# A minibinder interface on a bacterial DUF433 protein

A lone tryptophan sits in a helix at the modelled binding site of the target, a bacterial DUF433 domain-containing protein. All structures and binding effects described here are computed, not measured.

Target sequence: MAKTSPVSVRLSPELLEEIEREARRTARPASRVIQSVLKEGVRMRRCPGIVFTAGPTGRRATVAGSGIDVWEVVRVYKSCKKDFAALSKALPQLSRPQLEAALYYYGCYPDEIEDRLKSEEESFNELSSRPFMQRFRV

Starting 86-residue minibinder: EKKYLFYIREYKKNEDGTIILSVRFFTDKGSFSITIPLKNEKELEIFLEALLSIIEDDDFDLSKPSLDDNIKKFAKIFKKVLKLFR

Co-folded model of the target and the binder:
Amino acid sequence: MAKTSPVSVRLSPELLEEIEREARRTARPASRVIQSVLKEGVRMRRCPGIVFTAGPTGRRATVAGSGIDVWEVVRVYKSCKKDFAALSKALPQLSRPQLEAALYYYGCYPDEIEDRLKSEEESFNELSSRPFMQRFRV
Amino acid sequence: EKKYLFYIREYKKNEDGTIILSVRFFTDKGSFSITIPLKNEKELEIFLEALLSIIEDDDFDLSKPSLDDNIKKFAKIFKKVLKLFR
Repeated sequence: MAKTSPVSVRLSPELLEEIEREARRTARPASRVIQSVLKEGVRMRRCPGIVFTAGPTGRRATVAGSGIDVWEVVRVYKSCKKDFAALSKALPQLSRPQLEAALYYYGCYPDEIEDRLKSEEESFNELSSRPFMQRFRV
Repeated sequence: EKKYLFYIREYKKNEDGTIILSVRFFTDKGSFSITIPLKNEKELEIFLEALLSIIEDDDFDLSKPSLDDNIKKFAKIFKKVLKLFR
């Protein structure tokens, strides 16, 4: 990425108040909220059908209206050996456009999704390595 | 018939020793997730042992094509545990 340069923008009092309320709700500096909202807004315009939701490990891309994250769709897709018909049968609550939206987002931001998948694998490995689990490993 | 497939969706250990665990369950009708705050490692073990009891459901199918490889490994371990304690 090129060197960052400051960009100035005038915010209406009403928008600034909304941003400050969000900053208080999430215990984050207002500047971090602005950066997050701008990044997410750009991504949502590029990737229709995707929204961003909060979770214990941070914000993530989610298939709008579904409660299923993009990384989760990709996880199932890979488990189905990238067979779309099998993916659709595995996630029957998602329509074809919803599944396609998730896969399009993955195509746009593969490093983000792969990092999240790696994080889940690390969590599984840690939990499966605990003493009471290890005596039954195959 | 309903069959449960699941995986560990999120796992975070906070500095104060509390734990956040999120699990995604799959059924033939769709999926849902739960997020469970746990006080410590002991509660985590109790919860994981409770999840092991789900494997005794005769409908739990390890061969399902959509089943994640990590879930298959976890469920296989769980089934062995359950057989040893019957």

Strand 1 of the binder runs past target W71 and E72, while helix 1 meets target F132. Each mutant is built on and compared with the incumbent, the best design so far. Residues belong to the binder unless assigned to the target.

## Helix 1 and the strand 1 edge

The L48F/D68T variant shows better predicted binding and becomes the incumbent. In helix 1, L48 touches only target F132, whereas F48 also reaches target M133 and F136. The larger ring plausibly fills this hydrophobic patch better, although its effect is not separated from that of D68T, a loop mutation without steady contacts.

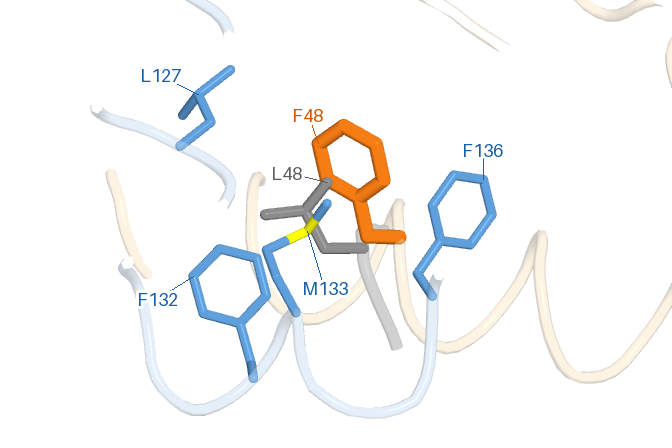
L48F beside target F132, M133 and F136, with the old side chain gray, the new one orange and target residues blue. Each close-up shows one of several predicted models, with close polar atoms joined by dashes; some don't hold up in repeat predictions, and the text doesn't count them.

Scoring Y4D/E10Q/E45I/L52V suggests poorer binding to the target. Neutral Q10 keeps a hydrogen bond to target T57 but loses the salt bridges to target R60 and R116, and the shorter V52 no longer reaches target R135. Either loss may contribute.

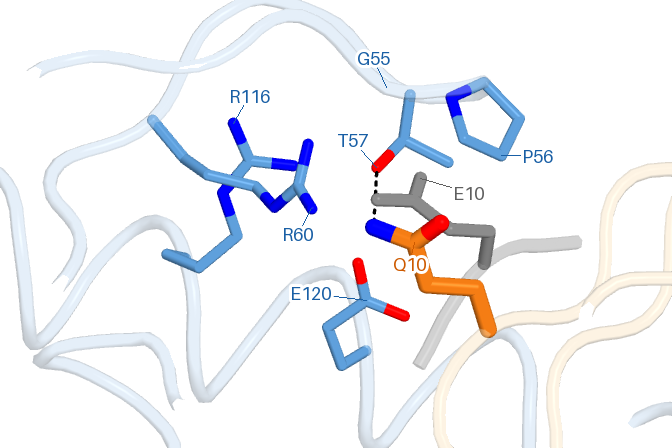
E10Q with target P56, T57, R60 and R116.

Mutant L5P/I8L/L21F/E41W has diminished predicted binding. The pose shifts, and position 8 leaves target L127, which F21 now contacts. W41 trades a salt bridge with target R130 for packing, and proline may distort strand 1.

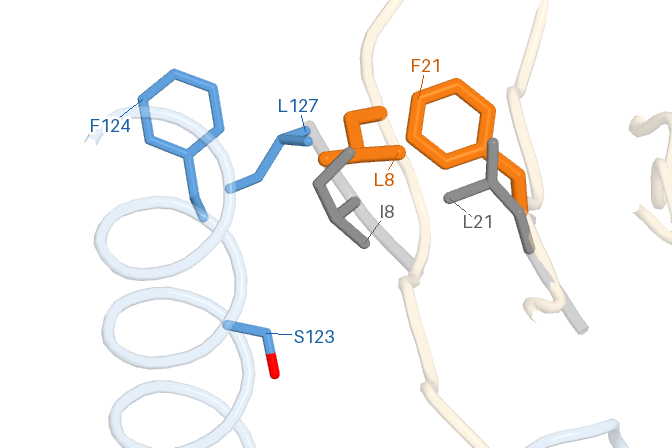
I8L and L21F near target S123, F124 and L127.

The Y7T/K12L/I46T/E49G variant shows better modelled binding and is carried forward. Y7 lies against target W71, E72 and R75, but T7 retains only target R75. Meanwhile, I8 gains a backbone hydrogen bond to target E120 and packs against target S123. The smaller threonine may let the strand settle closer; the other mutated positions make little contact.

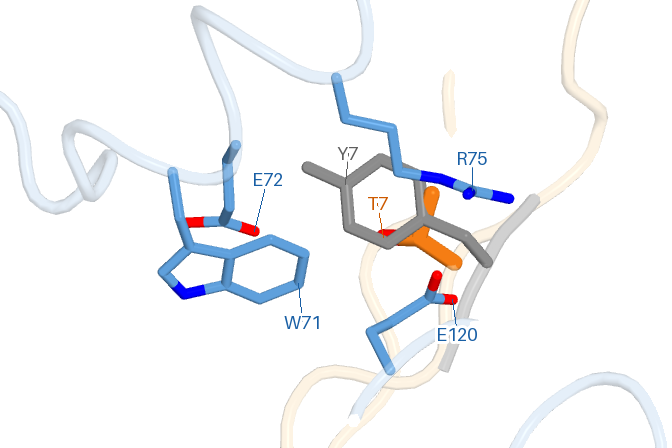
Y7T among target W71, E72, R75 and E120.

## The binder's sheet and loops

Scoring E1Y/Y4H/R24M/F26K suggests far poorer binding, with no reliable placement of the binder. In strand 2 of the incumbent, R24 pairs with target E72 and hydrogen-bonds to the backbone of target G67, while F26 rests on target V76 and L91. Methionine cannot form that salt bridge, and lysine probably suits the nonpolar surface poorly.

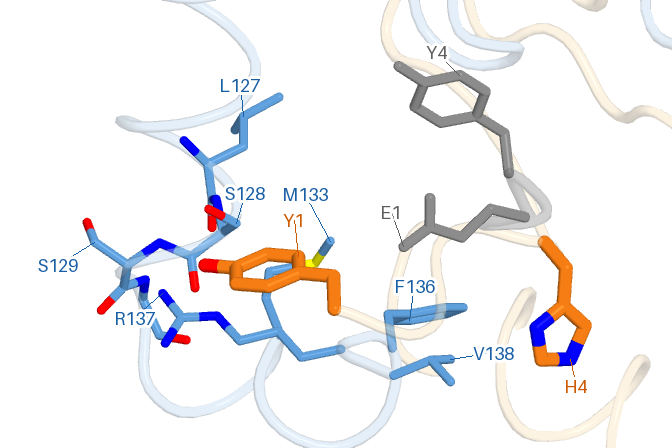
E1Y and Y4H, laid onto the incumbent's pose, near target M133, F136 and R137.

Mutant F6E/R9H has sharply diminished predicted binding and an uncertain pose. F6E puts a charge where a ring covered target F124, M133 and F136. R9H removes the long cation that paired with target D69 and E72 and lay along target W71. Either strand 1 mutation could be responsible.

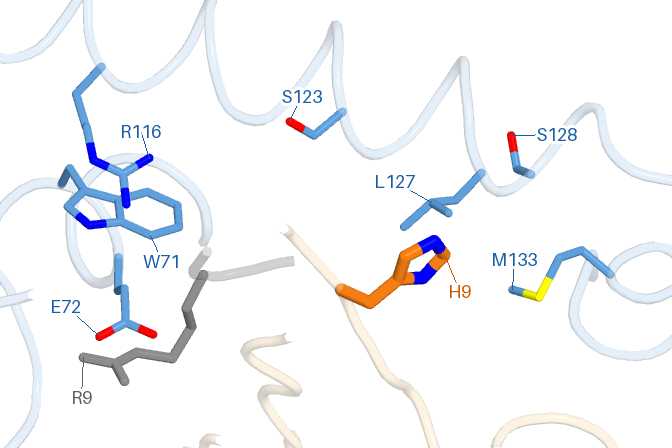
R9H, laid onto the incumbent's pose, near target W71, E72 and R116.

The L5F/K13R/L21A/L52M variant shows much poorer predicted binding. F5 reaches target V76, but R13 lacks the salt bridge from K13 to target E126, and M52 exchanges target R135 and F136 for target M133. F6 and I8 also lose hydrophobic contacts, perhaps because the smaller A21 leaves the sheet less well supported.

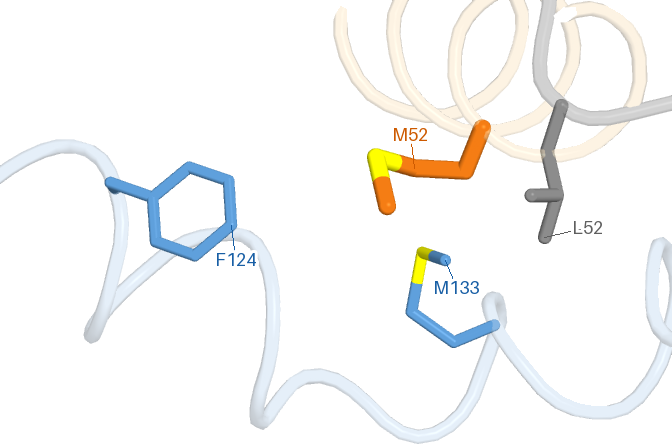
L52M with target F124 and M133, the old binder laid onto the new pose.

Scoring E1W/D28I/K29F/L44P suggests far poorer binding. W1 finds new contacts with target F124, M133, F136 and R137, but position 44 largely withdraws from target L127, and E41 loses its salt bridge to target R130. Proline, lacking a backbone amide hydrogen, probably disrupts helix 1.

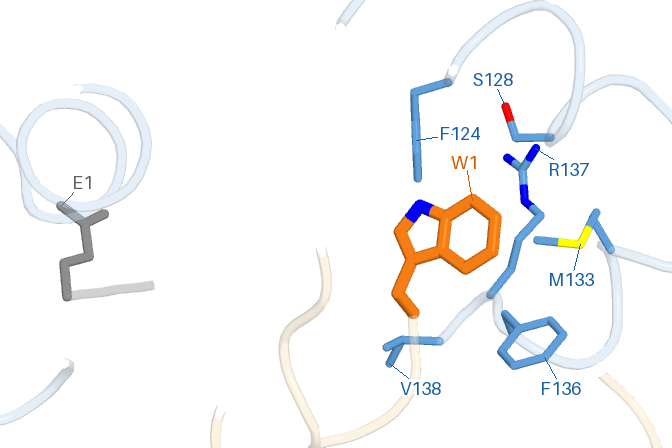
E1W near target F124, M133, F136 and R137, the old binder laid onto the new pose.

## The target's T57 loop and C-terminal patch

Mutant L5D/E10D/D28K/P65V has enhanced predicted binding and replaces the incumbent. D10 keeps the glutamate's contacts with target P56, T57 and R60, adding a hydrogen bond to the target T57 backbone and a salt bridge to target R116. The shorter acid appears to fit this polar niche well, though it cannot be credited alone. The other mutated positions make little or no contact.

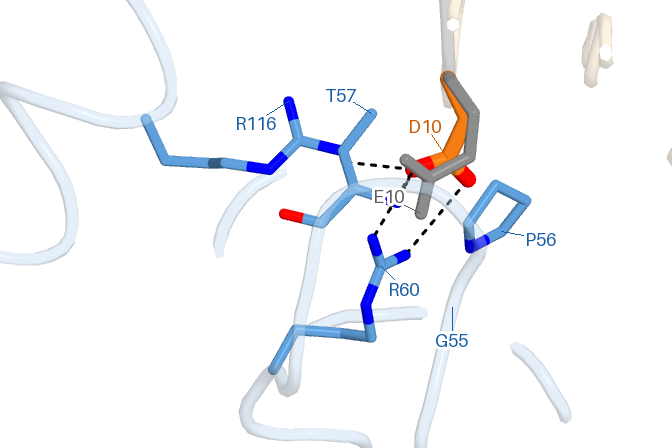
E10D with target P56, T57, R60 and R116.

The L52F/S53A variant shows essentially unchanged predicted binding, so the incumbent stays. Position 52 keeps target F136 and swaps target R135 for target M133, apparently an even exchange. A53 gives up only a glancing contact with target R135.

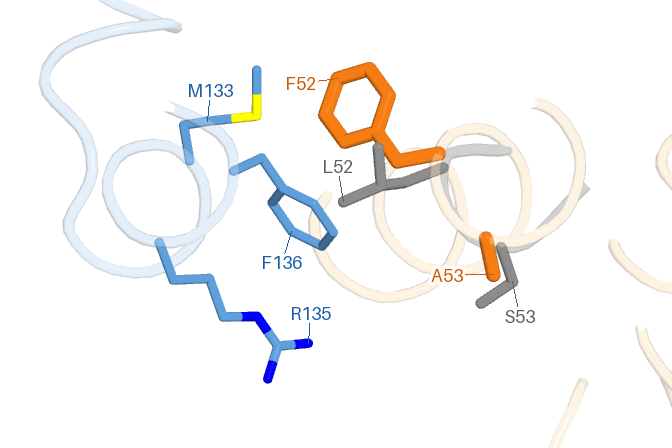
L52F and S53A beside target M133, R135 and F136.

Scoring Y4V/F6Y/D10I/S31T suggests far poorer binding, and the model cannot place the binder confidently. Isoleucine can supply none of the side-chain hydrogen bonds or salt bridges of D10, a likely liability. The mutations also alter Y4 and F6, both against target F136, and S31, which hydrogen-bonds to target Q93.

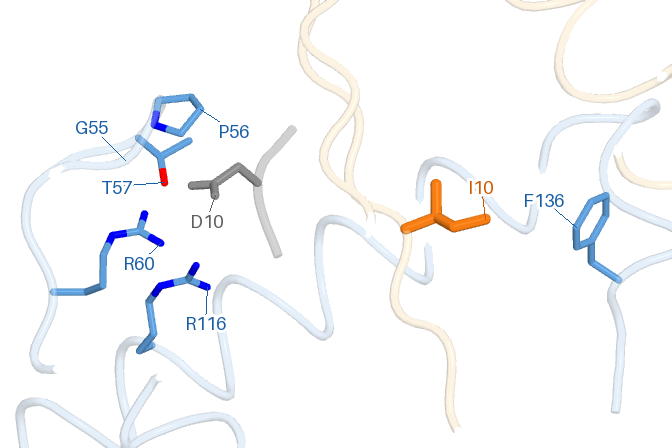
D10I, laid onto the incumbent's pose, near target T57, R60 and R116.

Mutant K3R/Y4F/D10N/E56D has greatly diminished predicted binding. N10 resembles aspartate in shape, yet retains only packing against target P56, which suggests that the charge matters. The shorter D56 also loses a salt bridge to target R135, and F4 moves from target F136 to R137.

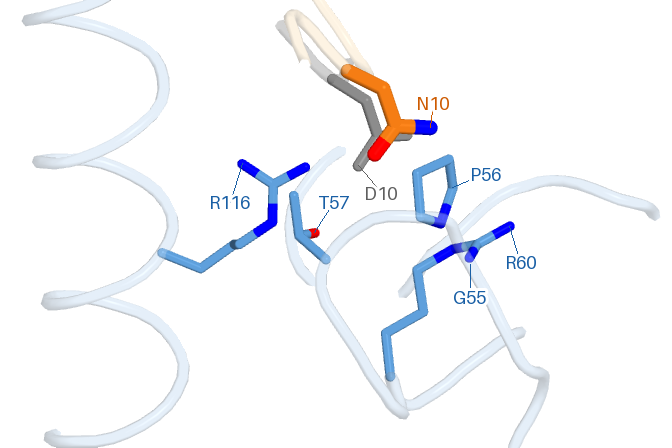
D10N with target P56, T57, R60 and R116.

## Contacts along the target's C-terminal helices

The I8A/L12V/E41H/E45A variant shows much poorer predicted binding, without a dependable pose. Alanine removes most of the side chain that I8 sets against target S123, F124 and L127. The other mutations shorten residues touching target P56 and F132 and remove the acid paired with target R130, so the losses may be cumulative.

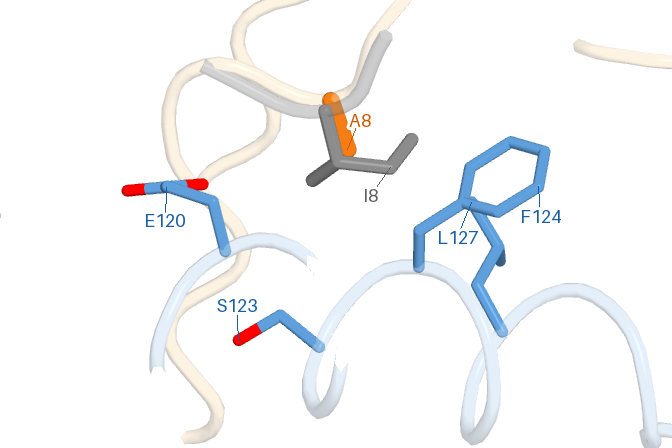
I8A with target E120, S123, F124 and L127.

Scoring E1Q/L52F/F60Y/K72R suggests better binding, and this mutant becomes the incumbent. F52 again moves from target R135 to target M133 while keeping target F136, and the other mutated residues make no steady contact. Because L52F brought no predicted gain alongside S53A, the contacts do not explain the improvement.

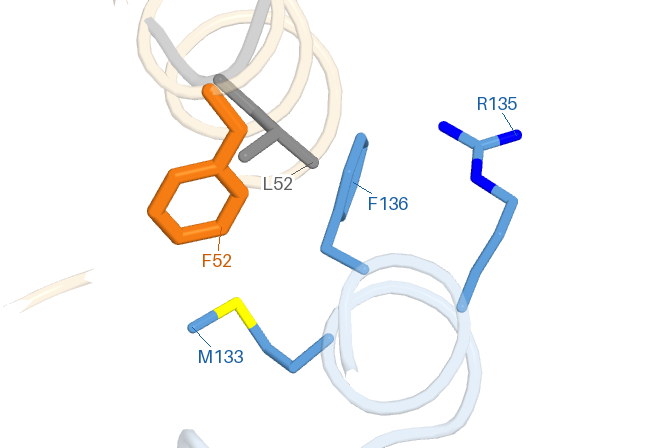
L52F beside target M133, R135 and F136.

Mutant Y11L/G49S/F52L/I55V has roughly preserved predicted binding and is not adopted. L11 touches target S123 but gives up the tyrosine's packing on target L127 and hydrogen bond to target R130. New contacts from L44 and E45 to those two target residues may compensate. S49 meets target F136, and L52 keeps the partners of F52.

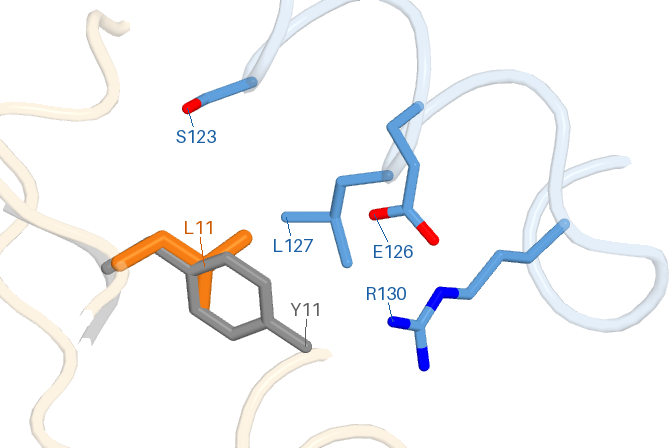
Y11L among target S123, E126, L127 and R130.

The T7Y/F52L variant shows poorer predicted binding. Y7 regains target W71 and E72, but I8 loses its backbone hydrogen bond to target E120 and its contact with target S123, mirroring the gains seen with Y7T. Tyrosine may therefore hold the strand away, although L52 also shifts from target M133 to R135.

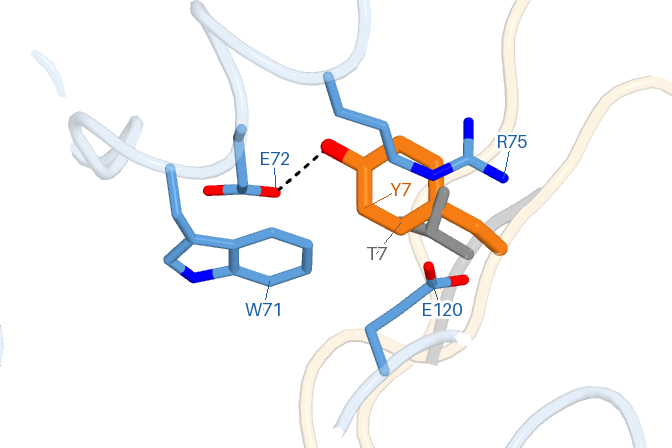
T7Y among target W71, E72, R75 and E120.

## The complete interface

The best design is the incumbent formed by E1Q/L52F/F60Y/K72R. It also carries L48F/D68T, Y7T/K12L/I46T/E49G and L5D/E10D/D28K/P65V. Its modelled interface is confident, and its predicted binding is far better than that of the starting design.

Final sequence: QKKYDFTIRDYLKNEDGTIILSVRFFTKKGSFSITIPLKNEKELETFFGALFSIIEDDDYDLSKVSLTDNIRKFAKIFKKVLKLFR

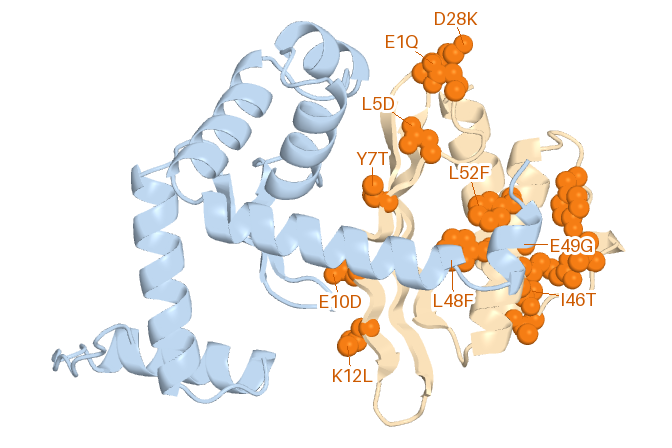
The final complex, with the target pale blue, the binder pale orange and side chains that differ from the start as orange spheres.

Although no mutation was tested alone, the predictions favor a binder that anchors strand 1 with complementary charges. An acid at position 10, preferably aspartate, suits target T57 and R60, while arginines at 9 and 24 suit the acidic surface around target E72. A compact threonine at 7 appears to let I8 sit against target E120, S123, F124 and L127.

The favored hydrophobic contacts are F6 on target F124, F26 on target V76, and F48 on target F132 and M133. Either leucine or phenylalanine at 52 can cover target F136, and E41 provides a salt bridge to target R130.

The predictions argue against neutral residues at 10, charges at 6 or 26, a truncated side chain at 8, and proline within strand 1 or helix 1. Added aromatic contacts do not appear to make up for disturbing these anchors.